# Changing a minibinder against a DUF3791 domain-containing protein

The target is a DUF3791 domain-containing protein from Bacteroidales.

Target sequence: MSEDGKMAMQANKSANVIKAICELYGVSLQEAVDAYYQSDTSELIEDGVADLQCRSDKYLATIIWEEHNEGKRIY

Starting binder sequence: MSKEEKLLRELITLAFLYRKETGEKEPSSPISKKEIEEAVKYAVKKAGIPEKKAKKLLKLVFEAESQEELIKEFKKIMN

Modelled complex:
């Protein structure tokens, strides 16, 4: 799979998690995208650390939003 | 990750969300085209992209037919 194809697949997971952040917390899409891509957790999901890429979108959304509000949190 | 790579990931994600919401008969959240447009503008502004490139990137998000096309055209705009 090409590197561009890998990025597109990872963006699909990211989009679902970002949508879940909007749904769970009622925040704007801008806030959700910003929280996601500023997080350390998003890079761990991308790298597959501790099987994070296999966790539900809602679970990951809670982790990322907690990181956004409280600083850094690893899964 | 470089600033350009982060911006590209944000744009690909927003393009996917737009296609998902417009392609679903019953979307699961109230993500609108307006919200996507505002999010793209915010991401482009945060990255510090000149207005002329910003307009091209905004059009690209809505007009690209695939994420791979978006990546290709993004690279052209940023060069």
């Amino acid at each position: 799979m090409s590197e561009d194809g890998k990025m597109a697949m990872q963006a699909n997971k990211s989009a679902n998690v970002i949508k879940a952040i909007c749904e769970l917390y009622g925040v704007s899409l801008q806030e959700a995208v910003d929280a996601y891509y500023q997080s350390d957790t998003s890079e761990l999901i991308e790298d597959g650390v501790a099987d994070l890429q296999c966790r539900s979108d809602k679970y990951l959304a809670t982790i990322i939003w907690e990181e956004h509000n409280e600083g850094k949190r690893i899964y | 990750m470089s600033k350009e790579e982060k911006l590209l990931r944000e744009l690909i994600t927003l393009a996917f969300l737009y296609r998902k919401e417009t392609g679903e008969k019953e979307p699961s959240s109230p993500i609108s085209k307006k919200e996507i447009e505002e999010a793209v503008k915010y991401a482009v502004k945060k990255a510090g992209i000149p207005e002329k490139k910003a307009k091209k990137l905004l059009k690209l998000v809505f007009e690209a037919e695939s994420q791979e096309e978006l990546i290709k055209e993004f690279k052209k705009i940023m060069n």

Every structure and binding effect described here is computed rather than measured.

## L8I and L17H

Would the L8I, L17H variant hurt the binder's grip on the target? Yes, predicted binding is far weaker than for its parent, the starting design. In the parent's first helix, Leu17 rests against target Ala15 and Lys19, while Leu8 only grazes target Met7. The variant has no reliable pose. A polar histidine may suit that patch poorly, but the two changes cannot be separated.

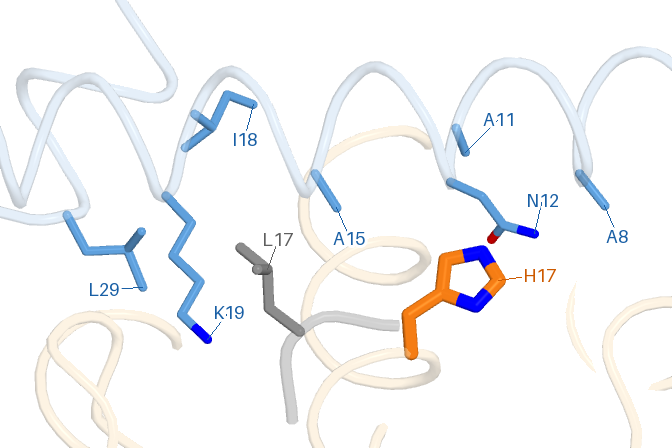
L17H laid onto the parent's pose near target Ala15 and Lys19, with the old side chain gray, the new one orange and target residues blue. Here and below, any dashes link polar atoms that lie close in one sampled model; the discussion ignores those that don't recur across predictions.

## I36M and E38Q

Before I36M and E38Q go on an order sheet, do they hurt binding? Yes, predicted binding suffers badly. Binder Ile36 and Glu38, in the second helix, only brush target Leu29 and Gln30, respectively. Such light contacts do not explain why the variant cannot be placed with confidence.

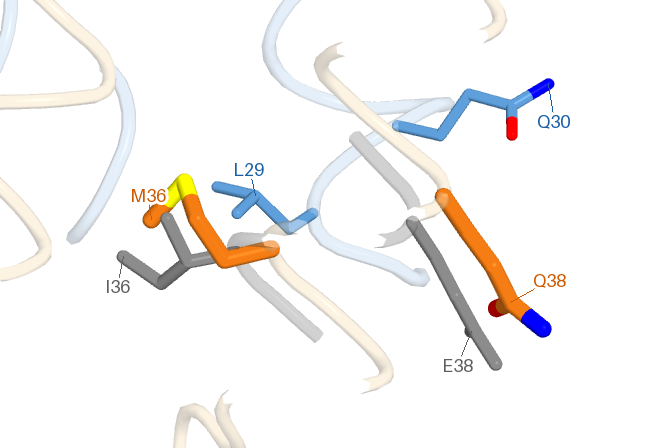
I36M and E38Q beside target Leu29 and Gln30.

## I31L and K46T

Can I31L with K46T be regarded as beneficial for engaging the target? No, the pair is predicted to be highly detrimental. The parent's loop residue Ile31 lies against target Lys19 and Leu29, and its second-helix Lys46 forms a salt bridge with target Asp34. Leucine branches differently and threonine has no charge, so either change might explain why no dependable pose emerges.

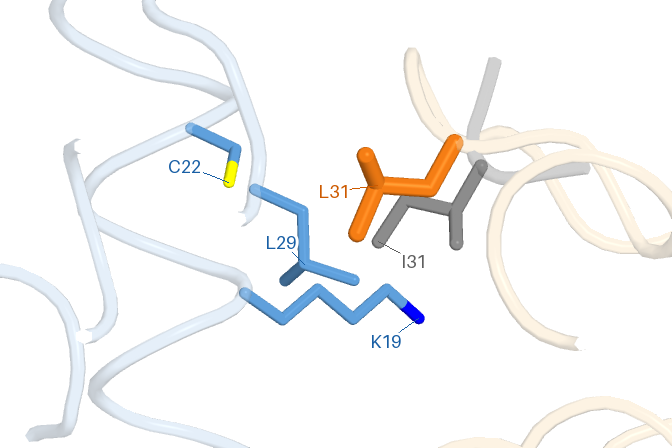
I31L near target Lys19, Cys22 and Leu29.

## L17N

Is L17N likely to make the binder stickier toward the target? No, it is predicted to be less sticky. Binder Asn17 hydrogen-bonds to target Asn12 in place of leucine's packing against target Ala15 and Lys19, and the pose shifts. New contacts appear, including a salt bridge from binder Lys6 to target Glu46, but binder Arg9 and Thr13 lose their hydrogen bonds to target Tyr37. A nonpolar side chain at position 17 seems to help seat the helix.

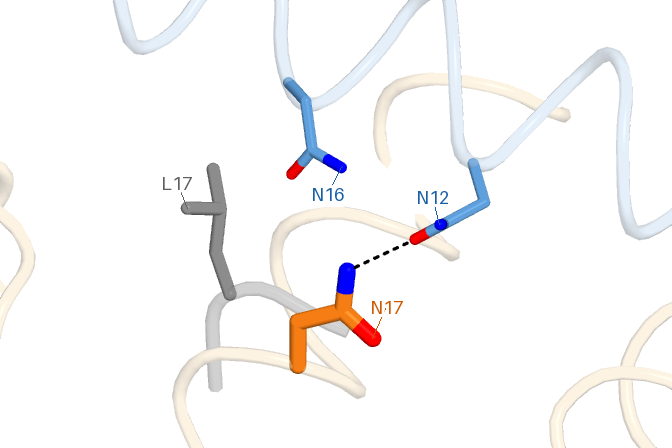
L17N near target Asn12 and Asn16, with the parent laid onto the new pose.

## S28N

Would the S28N variant loosen the binder's grip? No, binding is expected to hold steady. Binder Ser28, in a loop, hydrogen-bonds to target Lys19, whereas asparagine finds no lasting partner. Binder Glu26 gains a salt bridge with that lysine, which may compensate. The change is not kept.

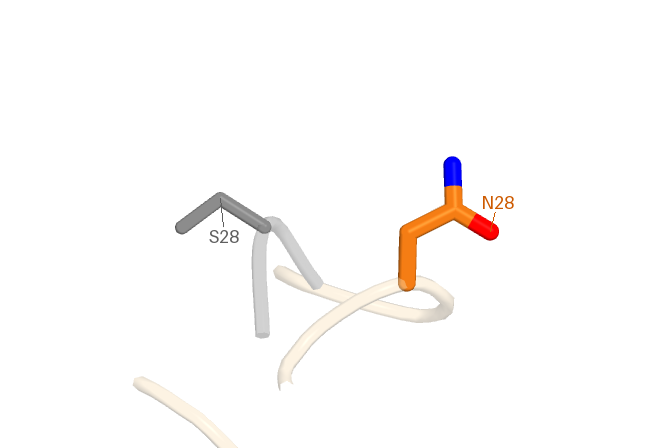
S28N with the parent laid onto the new pose and no target residue close enough to draw.

## E10Y, L17Q and S28Q

Would ordering E10Y, L17Q and S28Q together mean a loss of binding? Yes, a large predicted loss. In the parent, Glu10 leans on target Tyr37, Leu17 on target Ala15 and Lys19, and Ser28 bonds to that lysine. The variant yields no trustworthy pose. Another polar replacement for binder Leu17 is a plausible cause, though the other changes may contribute.

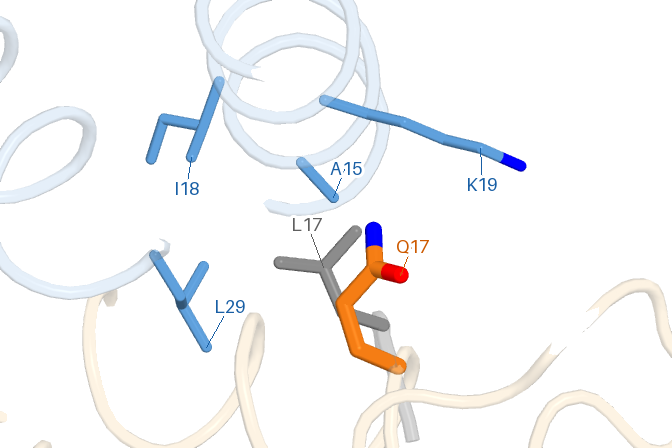
L17Q among target Ala15, Ile18, Lys19 and Leu29.

## T13W and F16Q

Can T13W with F16Q be considered beneficial? No, it is computed to be strongly detrimental. In the first helix, binder Thr13 nestles against target Ser14, Ala15 and Tyr37 and hydrogen-bonds to the tyrosine, while binder Phe16 covers target Asn12 and Ala15. The variant's placement is uncertain. Tryptophan may be too bulky here, and glutamine gives up an aromatic surface.

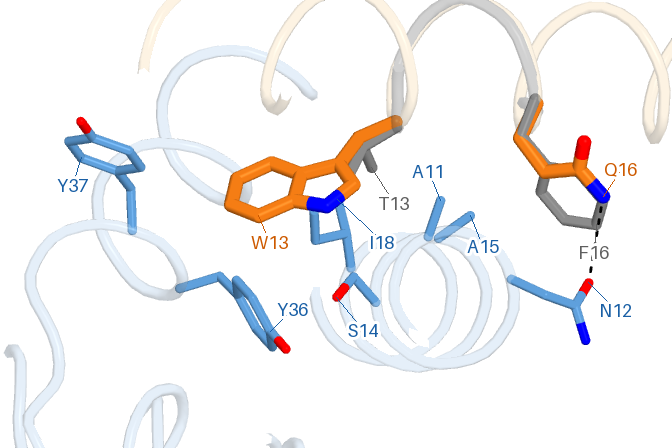
T13W and F16Q near target Asn12, Ser14, Ala15 and Tyr37.

## E10P and Y42K

Are E10P and Y42K likely to make the binder stickier? Yes, it is predicted to be stickier, and this variant becomes the parent. Binder Pro10 meets target Tyr37 as glutamate does. In the second helix, binder Tyr42 lies against target Gln30 and Asp34, whereas lysine only skims Gln30.

Elsewhere, binder Lys20 gains a hydrogen bond to target Asn12, binder Phe16 trades target Ala15 for Ala8, and binder Arg9 loses its backbone hydrogen bond to target Tyr37. The benefit may come from this wider resettling, and neither change alone can be credited.

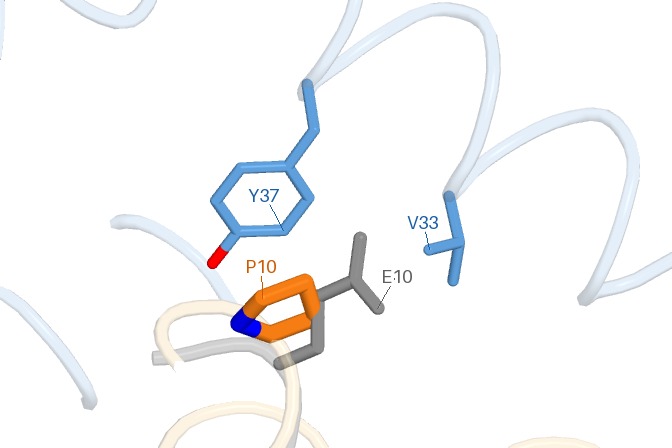
E10P beside target Val33 and Tyr37.

## T13L

Would the T13L variant hurt the binder's grip? Yes, it is predicted to weaken binding greatly, leaving no reliable pose. The parent's Thr13 fits against target Ser14 and Ala15 and hydrogen-bonds to target Tyr37. Leucine is larger and lacks a hydroxyl, so this lone change suggests that the site needs threonine's compactness, its hydrogen bonding, or both.

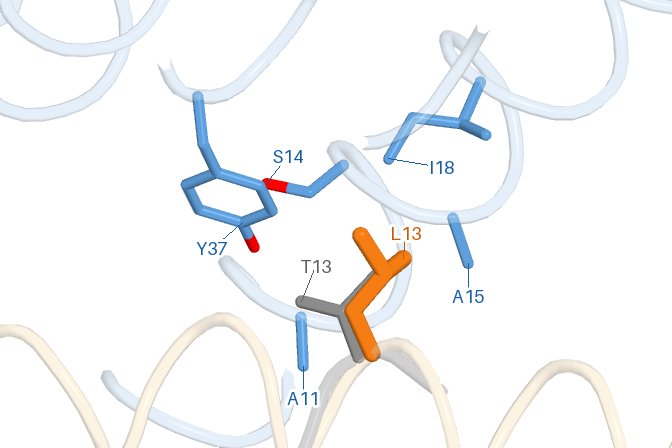
T13L near target Ala11, Ser14, Ala15 and Tyr37.

## T13Q, E35I and I71V

Before T13Q, E35I and I71V are ordered, do they hurt binding? Yes, modelled binding suffers severely, and the variant cannot be confidently positioned. Besides Thr13, the binder loses second-helix Glu35, which touches target Leu29 and hydrogen-bonds to its backbone, and fourth-helix Ile71, which meets target Asp4, Met7 and Ala8. Glutamine can hydrogen-bond but may be too long for position 13, although any of these changes could be responsible.

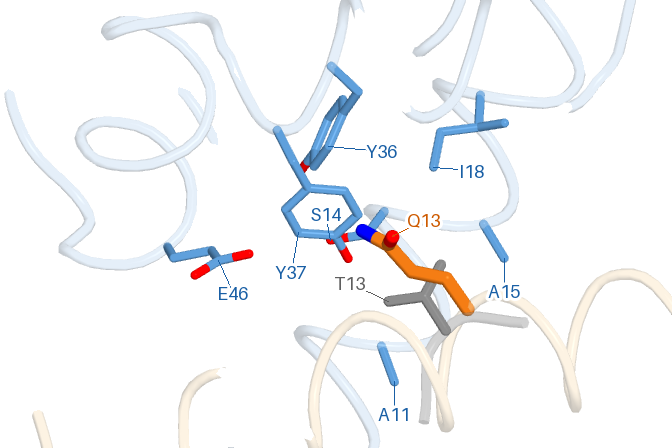
T13Q laid onto the parent's pose near target Ser14, Ala15 and Tyr37.

## L14A

Can L14A be regarded as beneficial for engagement? No, it is predicted to be very detrimental. Binder Leu14, in the first helix, makes only glancing contact with target Leu29 and Val33, yet alanine leaves no convincing pose. Those contacts hardly explain the loss, so leucine may also support the binder's own fold.

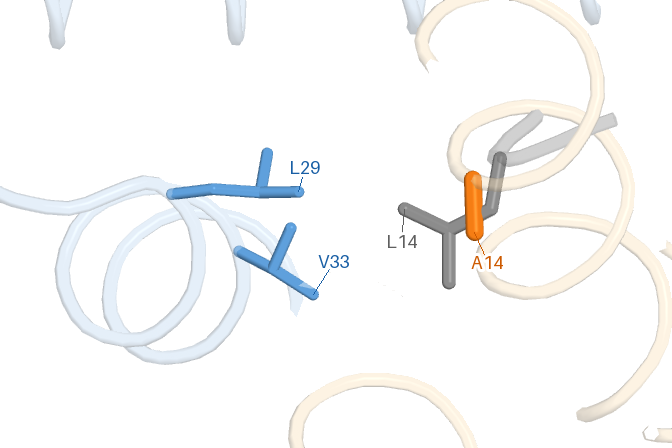
L14A beside target Leu29 and Val33.

## P10E, I12L and K46N

Are P10E, I12L and K46N likely to make the binder stickier? Yes, predicted binding improves, and all three pass into the new parent. Restored binder Glu10 keeps the contact with target Tyr37. In the same helix, Leu12 settles against target Met7 and Ala11, which isoleucine scarcely reaches. Binder position 46 has no steady partner before or after.

Binder Lys42 also gains a salt bridge with target Asp34, and binder Arg9 leaves target Tyr37 and hydrogen-bonds to target Gln10. Leucine's shape may suit its nonpolar patch better, but its share is not isolated.

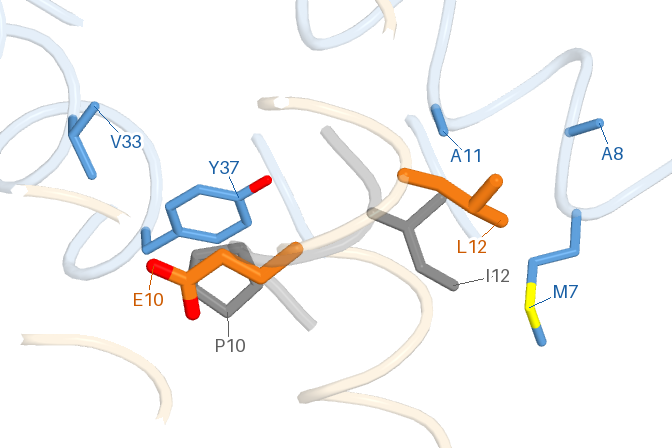
I12L and P10E near target Met7, Ala11 and Tyr37.

## L70F

Would the L70F variant hurt the binder's grip? No, it is predicted to improve it, and becomes the parent. Neither side chain at this fourth-helix position steadily touches the target. Binder Leu12 exchanges target Met7 for Ala8, binder Lys20 gains contact with target Ala15, and binder Thr13 loses its hydrogen bond to target Tyr37. The effect appears indirect, perhaps through the larger ring adjusting the binder's internal packing.

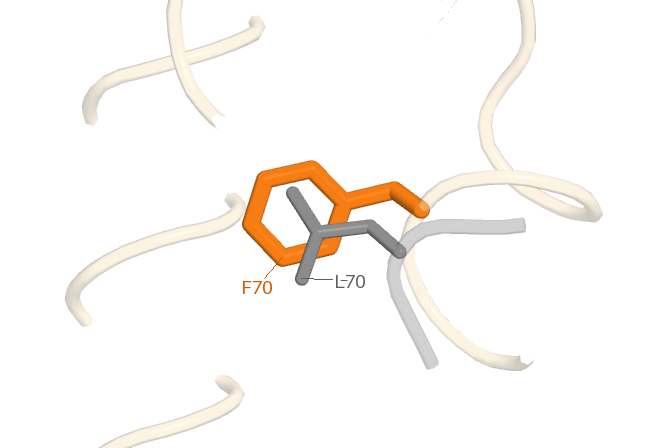
L70F, with no target residue close enough to draw.

## E24R and S32T

If E24R and S32T go on the order sheet, does binding suffer? No, the predicted effect is essentially neutral, and the parent stays. Both sit in binder loops. Binder Glu24 just reaches target Lys19, while arginine forms a salt bridge with target Glu23 but brings like charge near that lysine, so the effects may cancel. Binder position 32 makes no lasting contact either way.

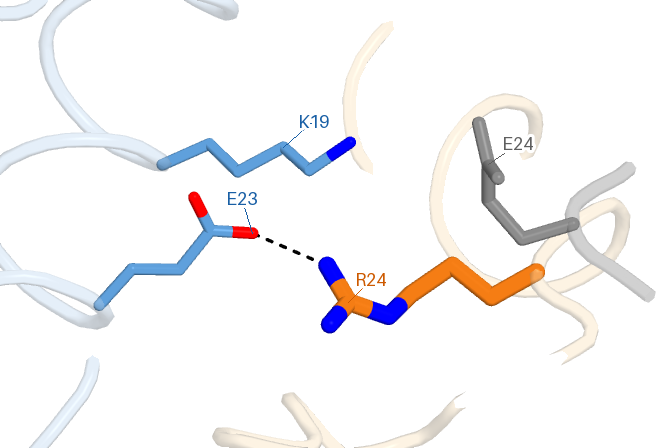
E24R near target Lys19 and Glu23.

## K42E and Q67R

Can K42E with Q67R be counted as beneficial? No, the pair is predicted to be detrimental. Binder Glu42 still touches target Gln30 but loses lysine's salt bridge with target Asp34. Binder position 67, in the fourth helix, meets target Ala8 with either side chain. The charge reversal near an aspartate is the likelier cause, though it is not tested alone.

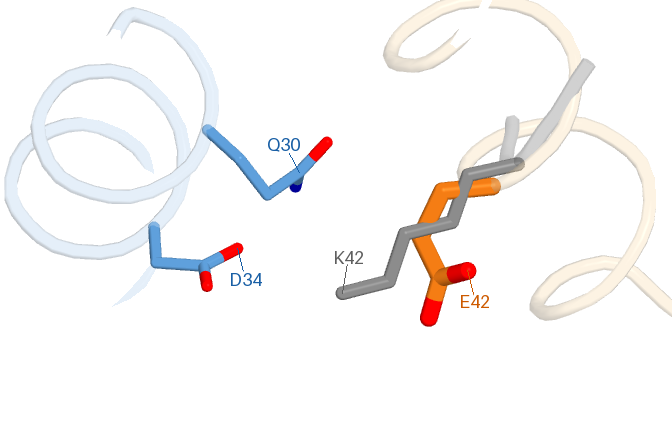
K42E beside target Gln30 and Asp34.

## E24R

Is E24R alone likely to make the binder stickier? No, predicted binding is about unchanged, and the change is dropped. Binder Arg24 again places positive charge near target Lys19, this time without bridging to target Glu23. The charge at this loop position seems to matter little.

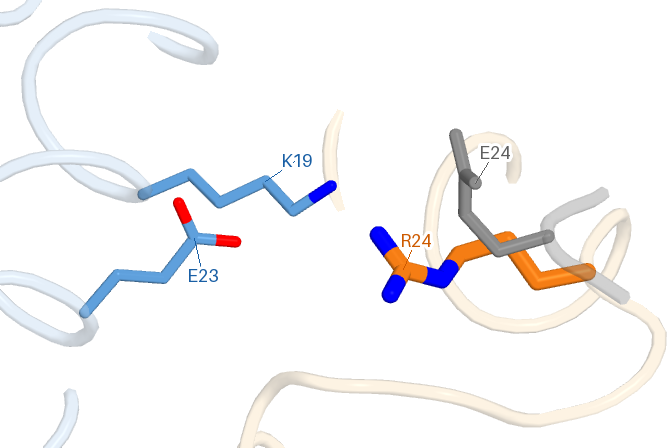
E24R alone, with target Lys19 and Glu23.

## R9K, E10R and F16Q

Would the R9K, E10R, F16Q variant hurt the binder's grip? Yes, it is expected to weaken binding. Binder Lys9 preserves arginine's hydrogen bond to target Gln10 and salt bridge with target Glu46, and binder Arg10 still meets target Tyr37. Binder Gln16, however, replaces phenylalanine's packing across target Ala8, Ala11 and Asn12 with a hydrogen bond to Asn12. Binder Thr13 also loses its bond to the backbone of target Ala11. The missing ring is a plausible but unproven cause.

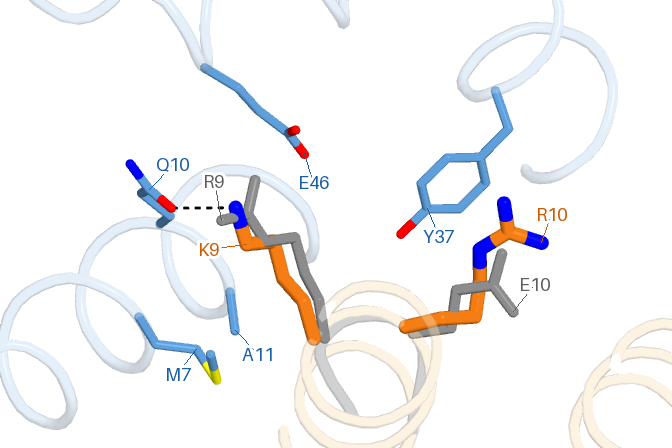
R9K and E10R near target Gln10, Tyr37 and Glu46.

## L12I and T13L

Before L12I and T13L are ordered, do they hurt binding? Yes, predicted binding falls sharply, with no dependable pose. The parent's Leu12 rests on target Ala8 and Ala11, while its Thr13 bonds to the backbone of target Ala11 and fits against target Ser14 and Ala15. T13L is the stronger suspect, given its similar effect alone in an earlier parent.

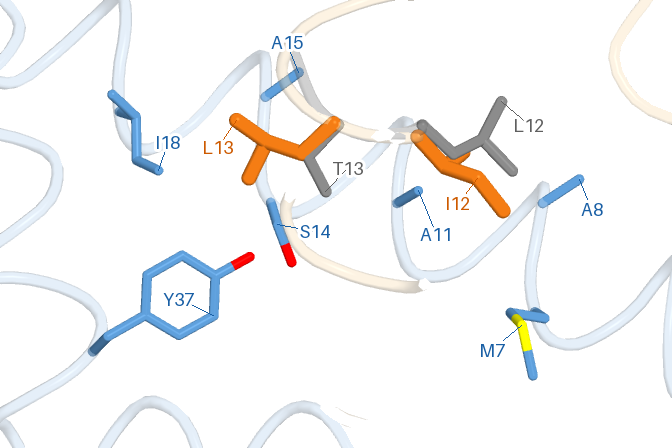
T13L and L12I near target Ala8, Ala11, Ser14 and Ala15.

## The resulting design and what the target wants

The best design is the L70F variant, which differs from the start by I12L, Y42K, K46N and L70F. It has a confidently modelled interface and is predicted to bind far better than the starting design.

Final binder sequence: MSKEEKLLRELLTLAFLYRKETGEKEPSSPISKKEIEEAVKKAVKNAGIPEKKAKKLLKLVFEAESQEEFIKEFKKIMN

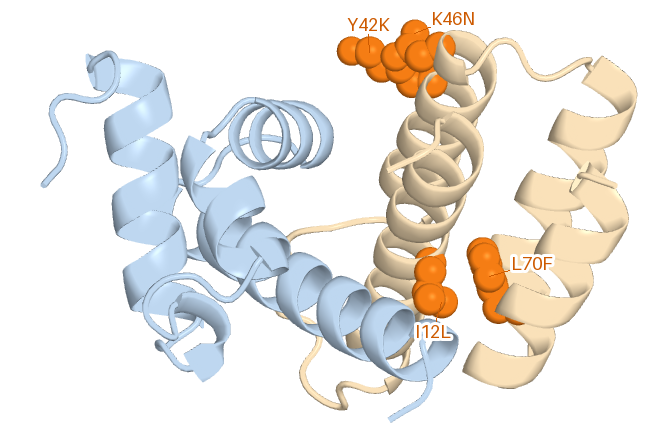
The whole final complex, with the target pale blue, the binder pale orange and side chains that differ from the start as orange spheres.

The predictions favor an interface built on the binder's first helix. Position 13 suits a compact, hydrogen-bonding threonine against target Ala11, Ser14 and Ala15. Around it belong nonpolar side chains: binder Leu12 and Phe16 over target Ala8 and Ala11, binder Leu17 against target Lys19 and Leu29, and binder Ile31 from the loop against target Cys22 and Leu29. Binder Leu14 and Phe70 are favored despite little or no direct contact.

Complementary charges surround this center. Binder Arg9 pairs with target Glu46, binder Glu21 with target Lys19, binder Lys42 with target Asp34, and binder Lys75 with target Asp4, though none of these pairs is tested in isolation. Binder loop positions 24, 28 and 32 appear tolerant.

The predictions argue against larger residues at binder position 13, polar ones at 17 and alanine at 14. Less certainly, because the evidence comes from combined changes, they also disfavor losing the ring at 16, placing a negative charge at 42, and the pairs I36M with E38Q and I31L with K46T.